Antibody Fv variants against a Streptomycetaceae phosphopantetheine-binding protein

A helical tyrosine, ringed by residues from both chains of the starting antibody Fv, marks this site on a phosphopantetheine-binding protein from Streptomycetaceae. All structures and outcomes here come from computation, and no affinity has been measured.

Target: MPEIPPTDAFSLERIRQDVADVLQIDPQELDDDELLVYQGMDSIRLMTLVQRWRDKGTEVTFVDLAGEATIKRWRDQLGTP

Starting design: VH: QVQLQESGPGLVKPSETLSLTCTVSGFTGSRYRWHWVRQAPGKGLEWLGVINHDGRQFYNTPFTSRLTISVDTSKNQFSLKLSSVTAADTAVYYCARSDNTAFEHWGQGTLVTVSS VL: EIVLTQSPDFQSVTPKEKVTITCRASQSVSLLLHWYQQKPDQSPKLLIKHATTLESGIPSRFSGSGSGTDFTLTINSLEAEDAATYYCQQSLILPYTFGQGTKLEIK

In silico complex, binder last:
Amino acid sequence: MPEIPPTDAFSLERIRQDVADVLQIDPQELDDDELLVYQGMDSIRLMTLVQRWRDKGTEVTFVDLAGEATIKRWRDQLGTP
Amino acid sequence: QVQLQESGPGLVKPSETLSLTCTVSGFTGSRYRWHWVRQAPGKGLEWLGVINHDGRQFYNTPFTSRLTISVDTSKNQFSLKLSSVTAADTAVYYCARSDNTAFEHWGQGTLVTVSS
Amino acid sequence: EIVLTQSPDFQSVTPKEKVTITCRASQSVSLLLHWYQQKPDQSPKLLIKHATTLESGIPSRFSGSGSGTDFTLTINSLEAEDAATYYCQQSLILPYTFGQGTKLEIK
């Protein structure tokens, strides 16, 4: 059977929803172009997000994501082949 | 080039409000953040807070009840108000700009002395 | 809050020597560690961002290294104009914090 592409392919909508979940806010409150540090992201929430994505089979580390990150940058970094 | 200039009174009485303005000139990029940083005489740098280009504000924990940062885009200015000052608030106050999270541009600094 | 501890607090140095300054973070800041130079009576100036990236116009004798919790600023051949106080700053989380500073003086 062909393997289904991993569900960890990162569409903008998937990233936005996962970020909203760890921040405990409505996804409509997020700005895809603003730095996540200015939207409430901290190291605990970032580590939670990294672990969640790793549990779903994504090979990503804290270092991969702990930069001057935006939702769009993460989509570009992770989501397109 | 971006230039930042602090202005305001150099002397403030205890319990009153310290008020400073940073005037911005020169070309600005698409996204930028305006910070206040201070330095007590002979001491290190202390980050006070930031206002983003969209008006969101974030303050260092000890200042959340006393500090307001605001922006007036029509005048290319942003401001600091620090209430209930004491001698511990005596410092050189810098405004600074970050494109992201490092401070690429700094004003010259202005000394504010809190004294009765 | 992330505490940054610099070492040494003060160093007296001879021109042409290699100088290293360290910054230790109380928890990982990944690569979000920046270095500033502040000469007497001047504003801070950004030297290095993201641990290793030299800012435009900064002499190549300056370099940065490290990640996570341990970072180093290196001046490979000290010039007299490098006498200044150096600060590290983290920007992983708010509030942003600075190290206490390292003062370099020329012997």

Binder residues carry VH or VL and are numbered sequentially along each chain; all others belong to the target. The tyrosine is Y38. An acidic loop holding D31, D33 and E34 faces VH, while a second stretch, A66 to E68, meets VL and CDR-H3. Each variant is built on and compared with the best design so far, called the parent sequence.

The VL L94->V variant is likely to bind far less avidly than the parent sequence. The CDR-L3 leucine rests against V37 and Y38, and with valine no reliable complex is predicted. The shorter side chain may fail to reach this hydrophobic patch.

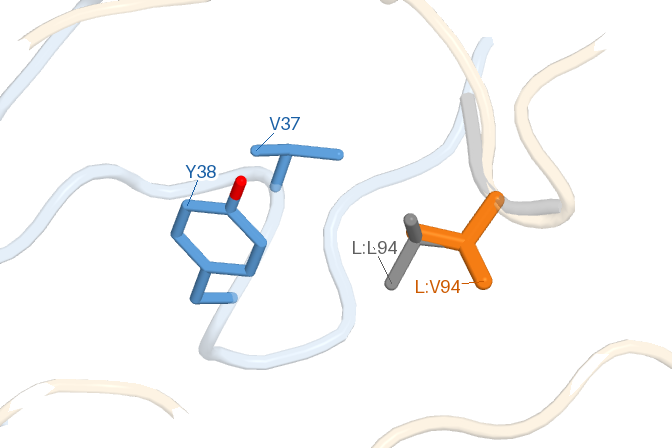
VL L94->V overlaid on the parent pose, with the old side chain gray, the new one orange and target V37 and Y38 blue. Throughout, dashed lines are the polar contacts of just the one model drawn; only those that persist from model to model count as bonds in the text.

Adding VH F58->S and VL L92->V should make binding much weaker. The phenylalanine lies against Y38 and the leucine against A66, and the variant cannot be placed with confidence. Lost nonpolar contact is a plausible cause, though neither change can be blamed alone.

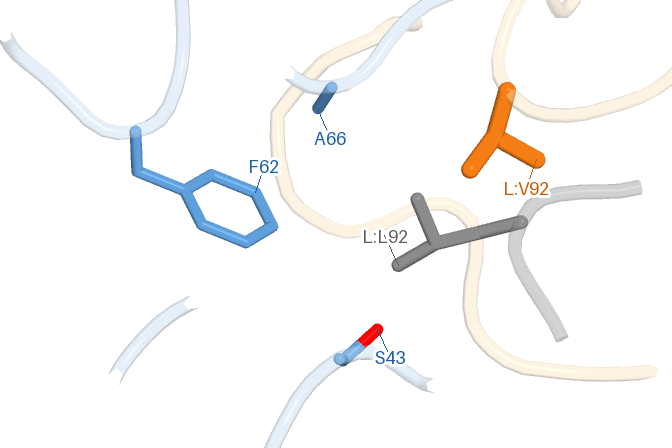
VL L92->V beside target S43, F62 and A66.

Carrying VH R56->Y, the binder is predicted to form a far weaker interaction. This CDR-H2 arginine only grazes E29, Y38 and Q39, yet tyrosine leaves no dependable binding mode. Such slight contacts do not explain the loss.

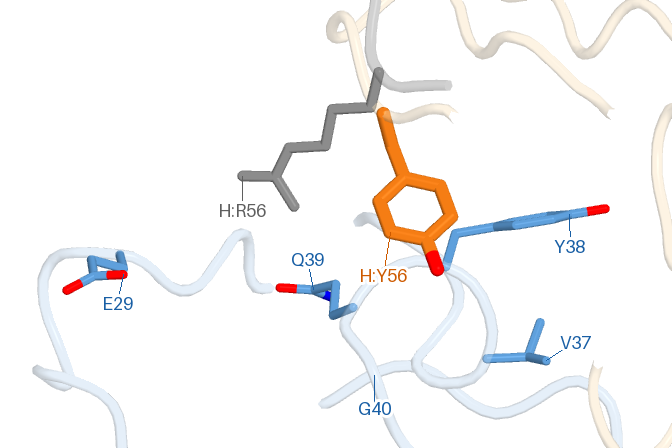
VH R56->Y overlaid on the parent pose, near target E29, Y38 and Q39.

With VH N52->Y, predicted affinity falls sharply. The asparagine hydrogen-bonds to E34 and sits against Y38, whereas the variant has no convincing fit. The ring probably sacrifices that bond and crowds the site.

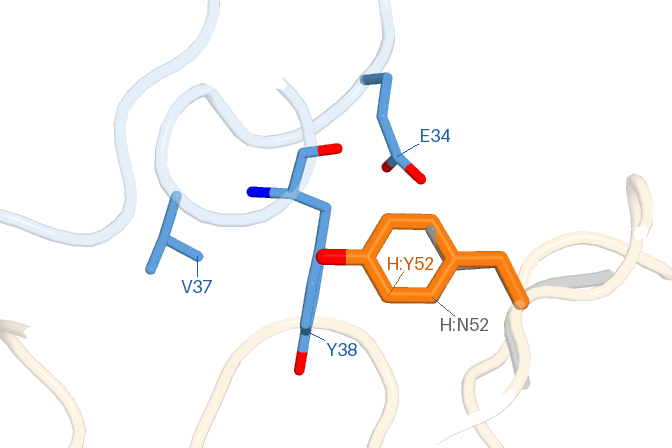
VH N52->Y overlaid on the parent pose, near target E34, V37 and Y38.

Applied together, VH V50->M and VL L32->Y are expected to strongly disfavor binding. The valine touches Y38, and the leucine covers G67 and E68. Both replacements add bulk, but without a trustworthy structure this variant cannot separate their effects.

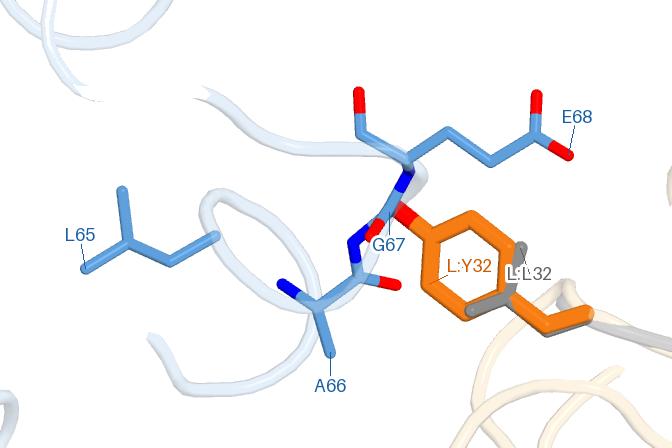
VL L32->Y overlaid on the parent pose, near target A66, G67 and E68.

Modelled binding with VH R56->I worsens greatly. The arginine's light contacts with E29, Y38 and Q39 give way to an uncertain placement. Isoleucine, like tyrosine, removes a positive charge, which may matter beside so acidic a surface.

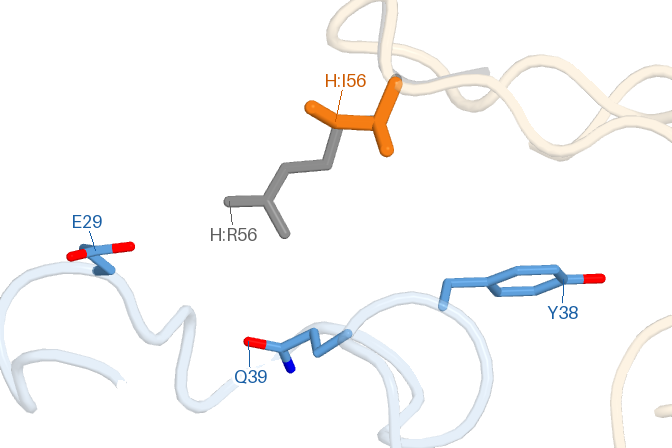
VH R56->I overlaid on the parent pose, near target E29, Y38 and Q39.

The VH R31->E variant is likely to bind much less avidly. The CDR-H1 arginine forms a salt bridge with D31 and leans on D33. Glutamate yields no credible complex, presumably because it turns attraction to the acidic loop into repulsion.

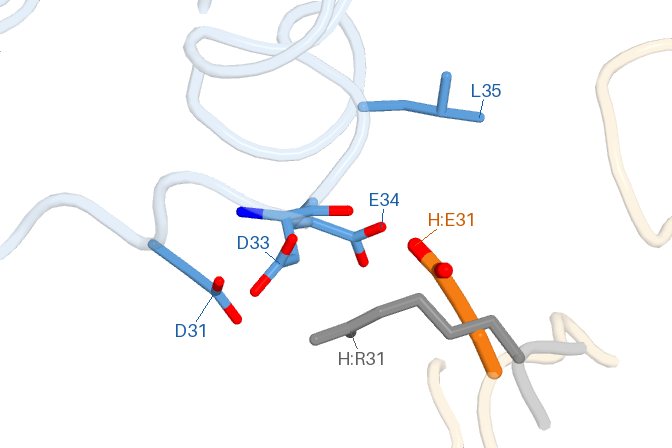
VH R31->E overlaid on the parent pose, near target D31, D33 and E34.

Adding VL L32->Y alone should make binding tighter. Tyrosine keeps the leucine's contacts with G67 and E68 and adds hydrogen bonds to the G67 backbone and R73, so a ring with a polar tip seems to suit this loop. VL I93 moves from D42 to F62, VL L94 leaves Y38, and VH T101 loses a backbone hydrogen bond to E68. The result points to VH V50->M as the liability in the earlier pair. VL Y32 joins the parent sequence.

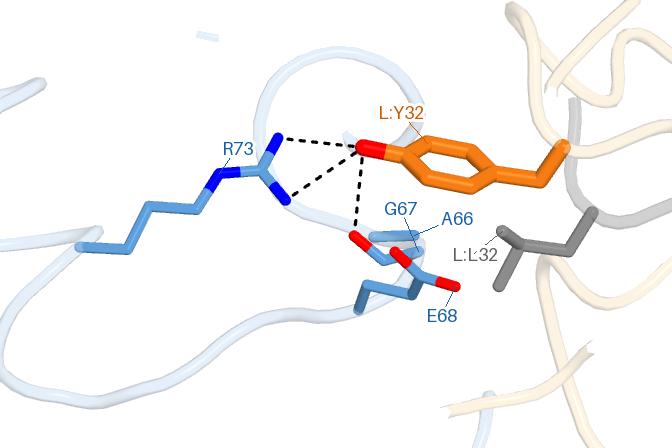
VL L32->Y beside target A66, G67, E68 and R73.

Carrying VH N52->D, the binder is predicted to interact far more weakly than the parent sequence. It docks differently, with the aspartate against I44 instead of E34 and Y38. Since the side chain hardly changes size, repulsion from E34 is the likely cause.

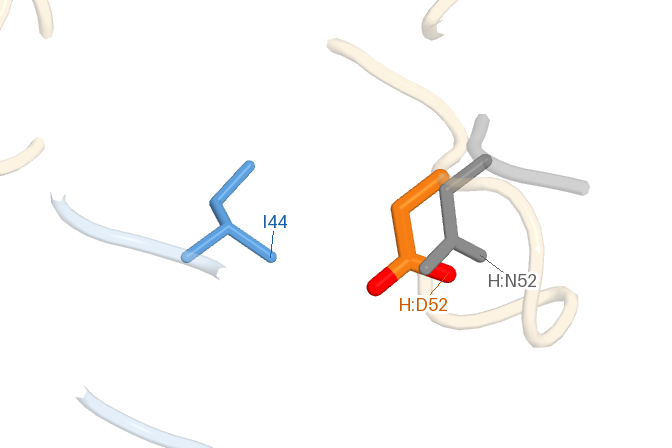
VH N52->D near target I44, with the parent binder overlaid on the new pose.

With VL Y32->N, computed affinity stays about where it was. Asparagine still touches G67 but gives up E68 and the hydrogen bonds to G67 and R73. New contacts, VH R31 with E34 and VL L92 with V63, may compensate. The parent sequence keeps its tyrosine.

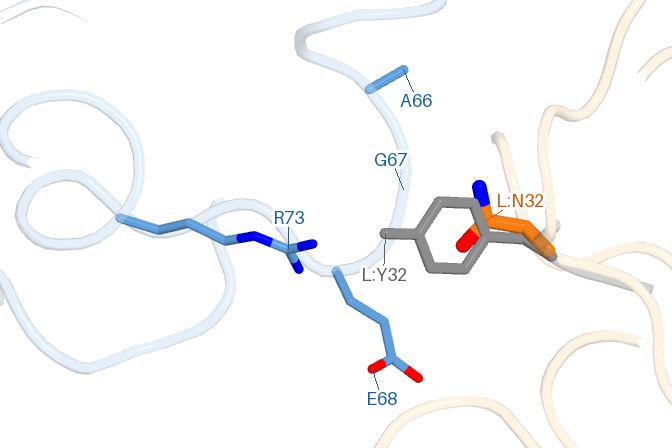
VL Y32->N beside target A66, G67, E68 and R73.

Applied to the parent sequence, VH R33->F is expected to heavily disfavor binding. The arginine makes a salt bridge with E34 while lying against Y38, and the variant finds no reliable position. Phenylalanine could offer Y38 a flat surface, so the missing charge is probably the greater problem.

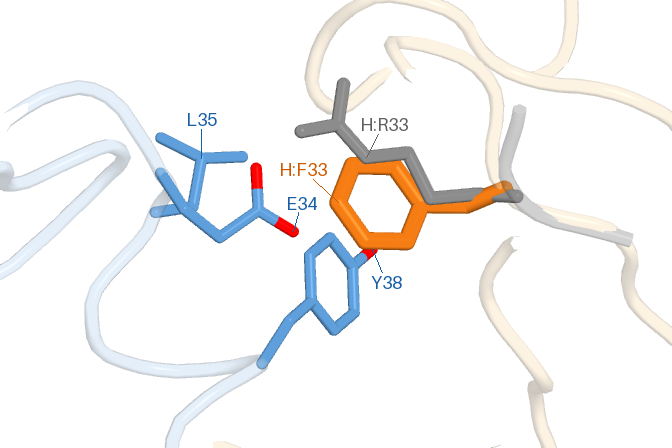
VH R33->F overlaid on the parent pose, near target E34, L35 and Y38.

Predicted binding with VH N100->K and VL S28->V improves. Lysine retains the asparagine's contacts with L35 and E68 and its backbone hydrogen bond to Y38, while valine touches V63 as serine does. VH R31 also gains contact with E34. A positive charge near E68 or a more hydrophobic partner for V63 could each help, but neither is tested alone. Both changes are carried forward.

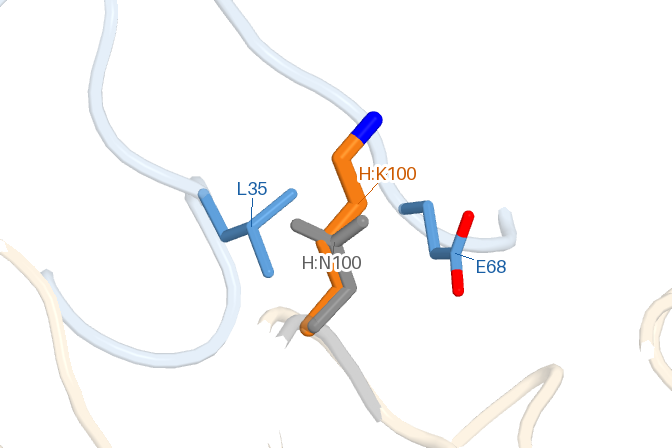
VH N100->K beside target L35 and E68.

The VL I93->S variant is likely to bind far less avidly. Isoleucine rests on F62, whereas serine makes no lasting contact, which suggests that the ring needs a hydrophobic partner. VL L92 picks up F62 and VH T101 regains its backbone bond to E68, apparently without making up the loss. VH R31 also stops packing against D33 and E34, and VH R56 shifts a hydrogen bond from the backbone of Y38 to that of E29.

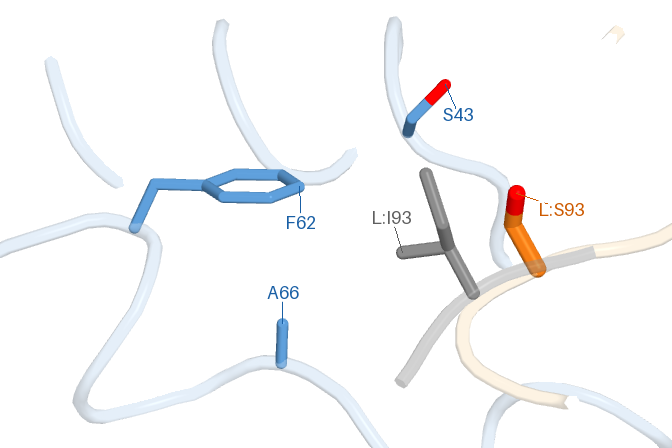
VL I93->S beside target S43, F62 and A66.

Adding VH F58->L should tighten binding. Phenylalanine meets only Y38, while leucine reaches both V37 and Y38, perhaps because a branched side chain fits the helix better than a rigid ring. VH R56 settles against Y38, and VH R33 replaces VH K100 against L35. The gain comes even though VH R31 loses a salt bridge with E34 and VH D54 approaches the like-charged D31. VH L58 enters the parent sequence.

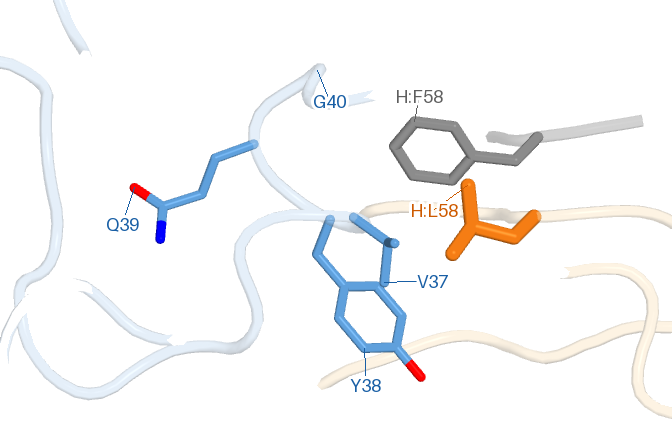
VH F58->L beside target V37, Y38, Q39 and G40.

Carrying VH R56->L and VH K100->T, the binder forms a much weaker predicted interaction. In the parent sequence the arginine lies against Y38 and hydrogen-bonds to its backbone, and the lysine touches E68. The variant has no dependable placement. Removing two positive charges plausibly hurts, but the share of each is unknown.

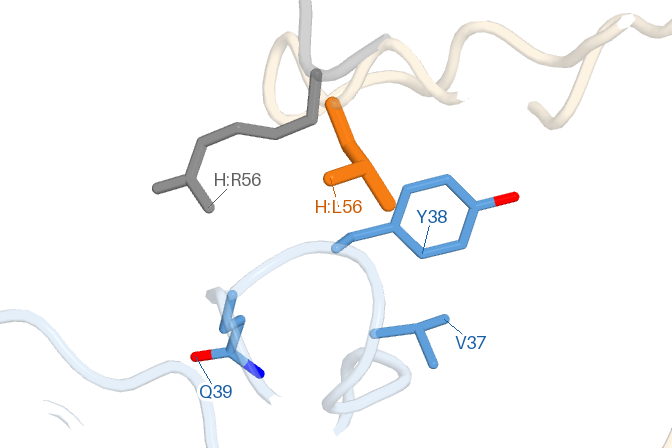
VH R56->L overlaid on the parent pose, near target V37, Y38 and Q39.

With VH H35->F, modelled affinity drops steeply. Histidine and phenylalanine both merely brush Y38, so target contacts offer no explanation. The larger ring may disturb packing within the antibody.

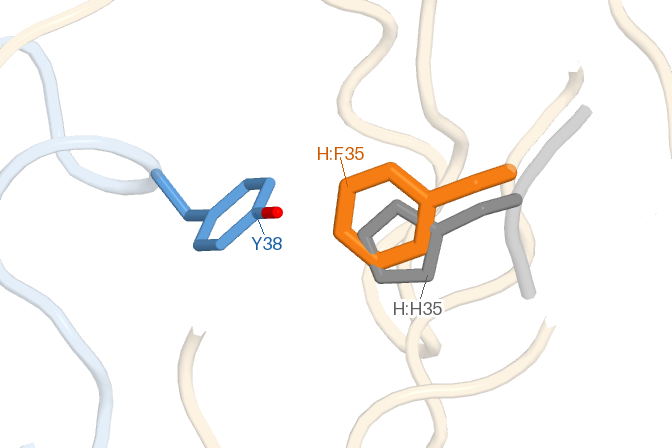
VH H35->F beside target Y38.

Applied to the parent sequence, VL I93->Y is predicted to strongly disfavor binding. The isoleucine sits against F62, and tyrosine produces no convincing complex. Taken with the serine result, this suggests a need for a nonpolar side chain of moderate size.

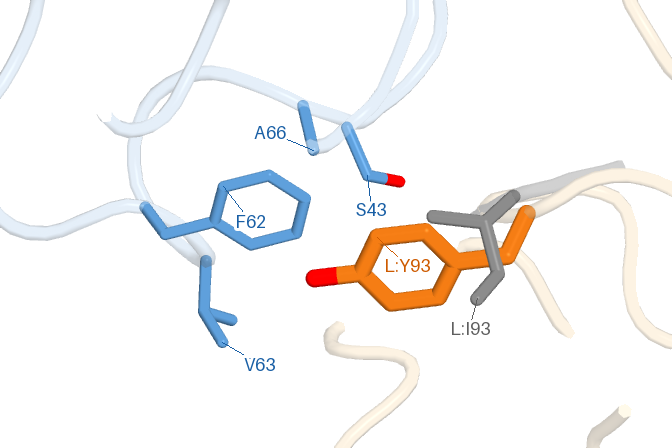
VL I93->Y overlaid on the parent pose, near target S43, F62, V63 and A66.

Computed binding with VL Y32->N, made on the current parent sequence, worsens. Asparagine only skims G67 and E68 and loses the hydrogen bonds to G67 and R73. Among several shifts elsewhere, VH H35 replaces VH N52 against Y38, and VH K100 replaces VH R33 against L35. The same change is roughly neutral in the earlier background, so its cost appears to depend on the surrounding residues.

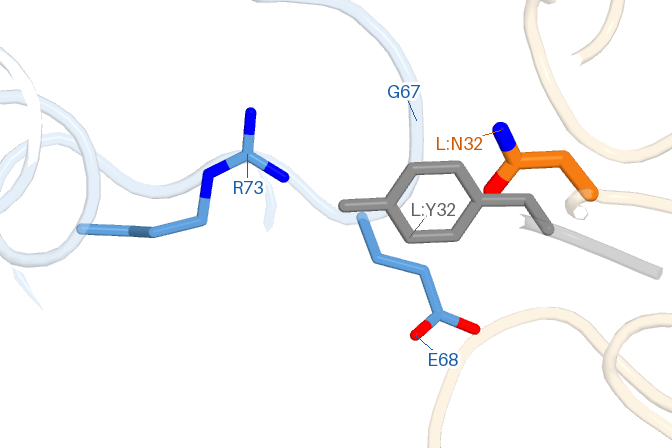
VL Y32->N beside target G67, E68 and R73.

The best design overall carries VH F58->L, VH N100->K, VL S28->V and VL L32->Y. It is predicted to bind far better than the starting design, through a confidently modelled interface.

Final design: VH: QVQLQESGPGLVKPSETLSLTCTVSGFTGSRYRWHWVRQAPGKGLEWLGVINHDGRQLYNTPFTSRLTISVDTSKNQFSLKLSSVTAADTAVYYCARSDKTAFEHWGQGTLVTVSS VL: EIVLTQSPDFQSVTPKEKVTITCRASQVVSLYLHWYQQKPDQSPKLLIKHATTLESGIPSRFSGSGSGTDFTLTINSLEAEDAATYYCQQSLILPYTFGQGTKLEIK

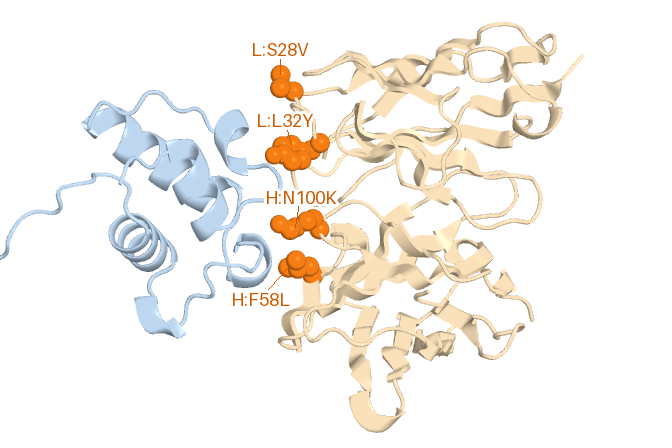
The final complex, with the target pale blue, the binder pale orange and side chains that differ from the start as orange spheres.

The predictions favor a binder that meets this target's acidic loops with positive charge: VH R31 at D31, VH R33 at E34 and possibly VH K100 near E68, although that lysine's benefit is seen only together with VL V28. They also favor a neutral hydrogen-bonding partner for E34 at VH N52, and arginine at VH R56, which reaches the Y38 backbone.

For the nonpolar patches they favor medium-sized aliphatic side chains, with VH L58 on V37 and Y38, VL L94 on V37 and VL I93 on F62. VL Y32 suits the G67 and E68 loop by covering it while bonding to its backbone and to R73. The predictions argue against adding acids opposite D31 or E34, replacing the interface arginines, shortening VL L94, or making VL I93 small and polar or aromatic. Extra bulk around Y38 is also disfavored at VH H35, VH N52 and probably VH V50.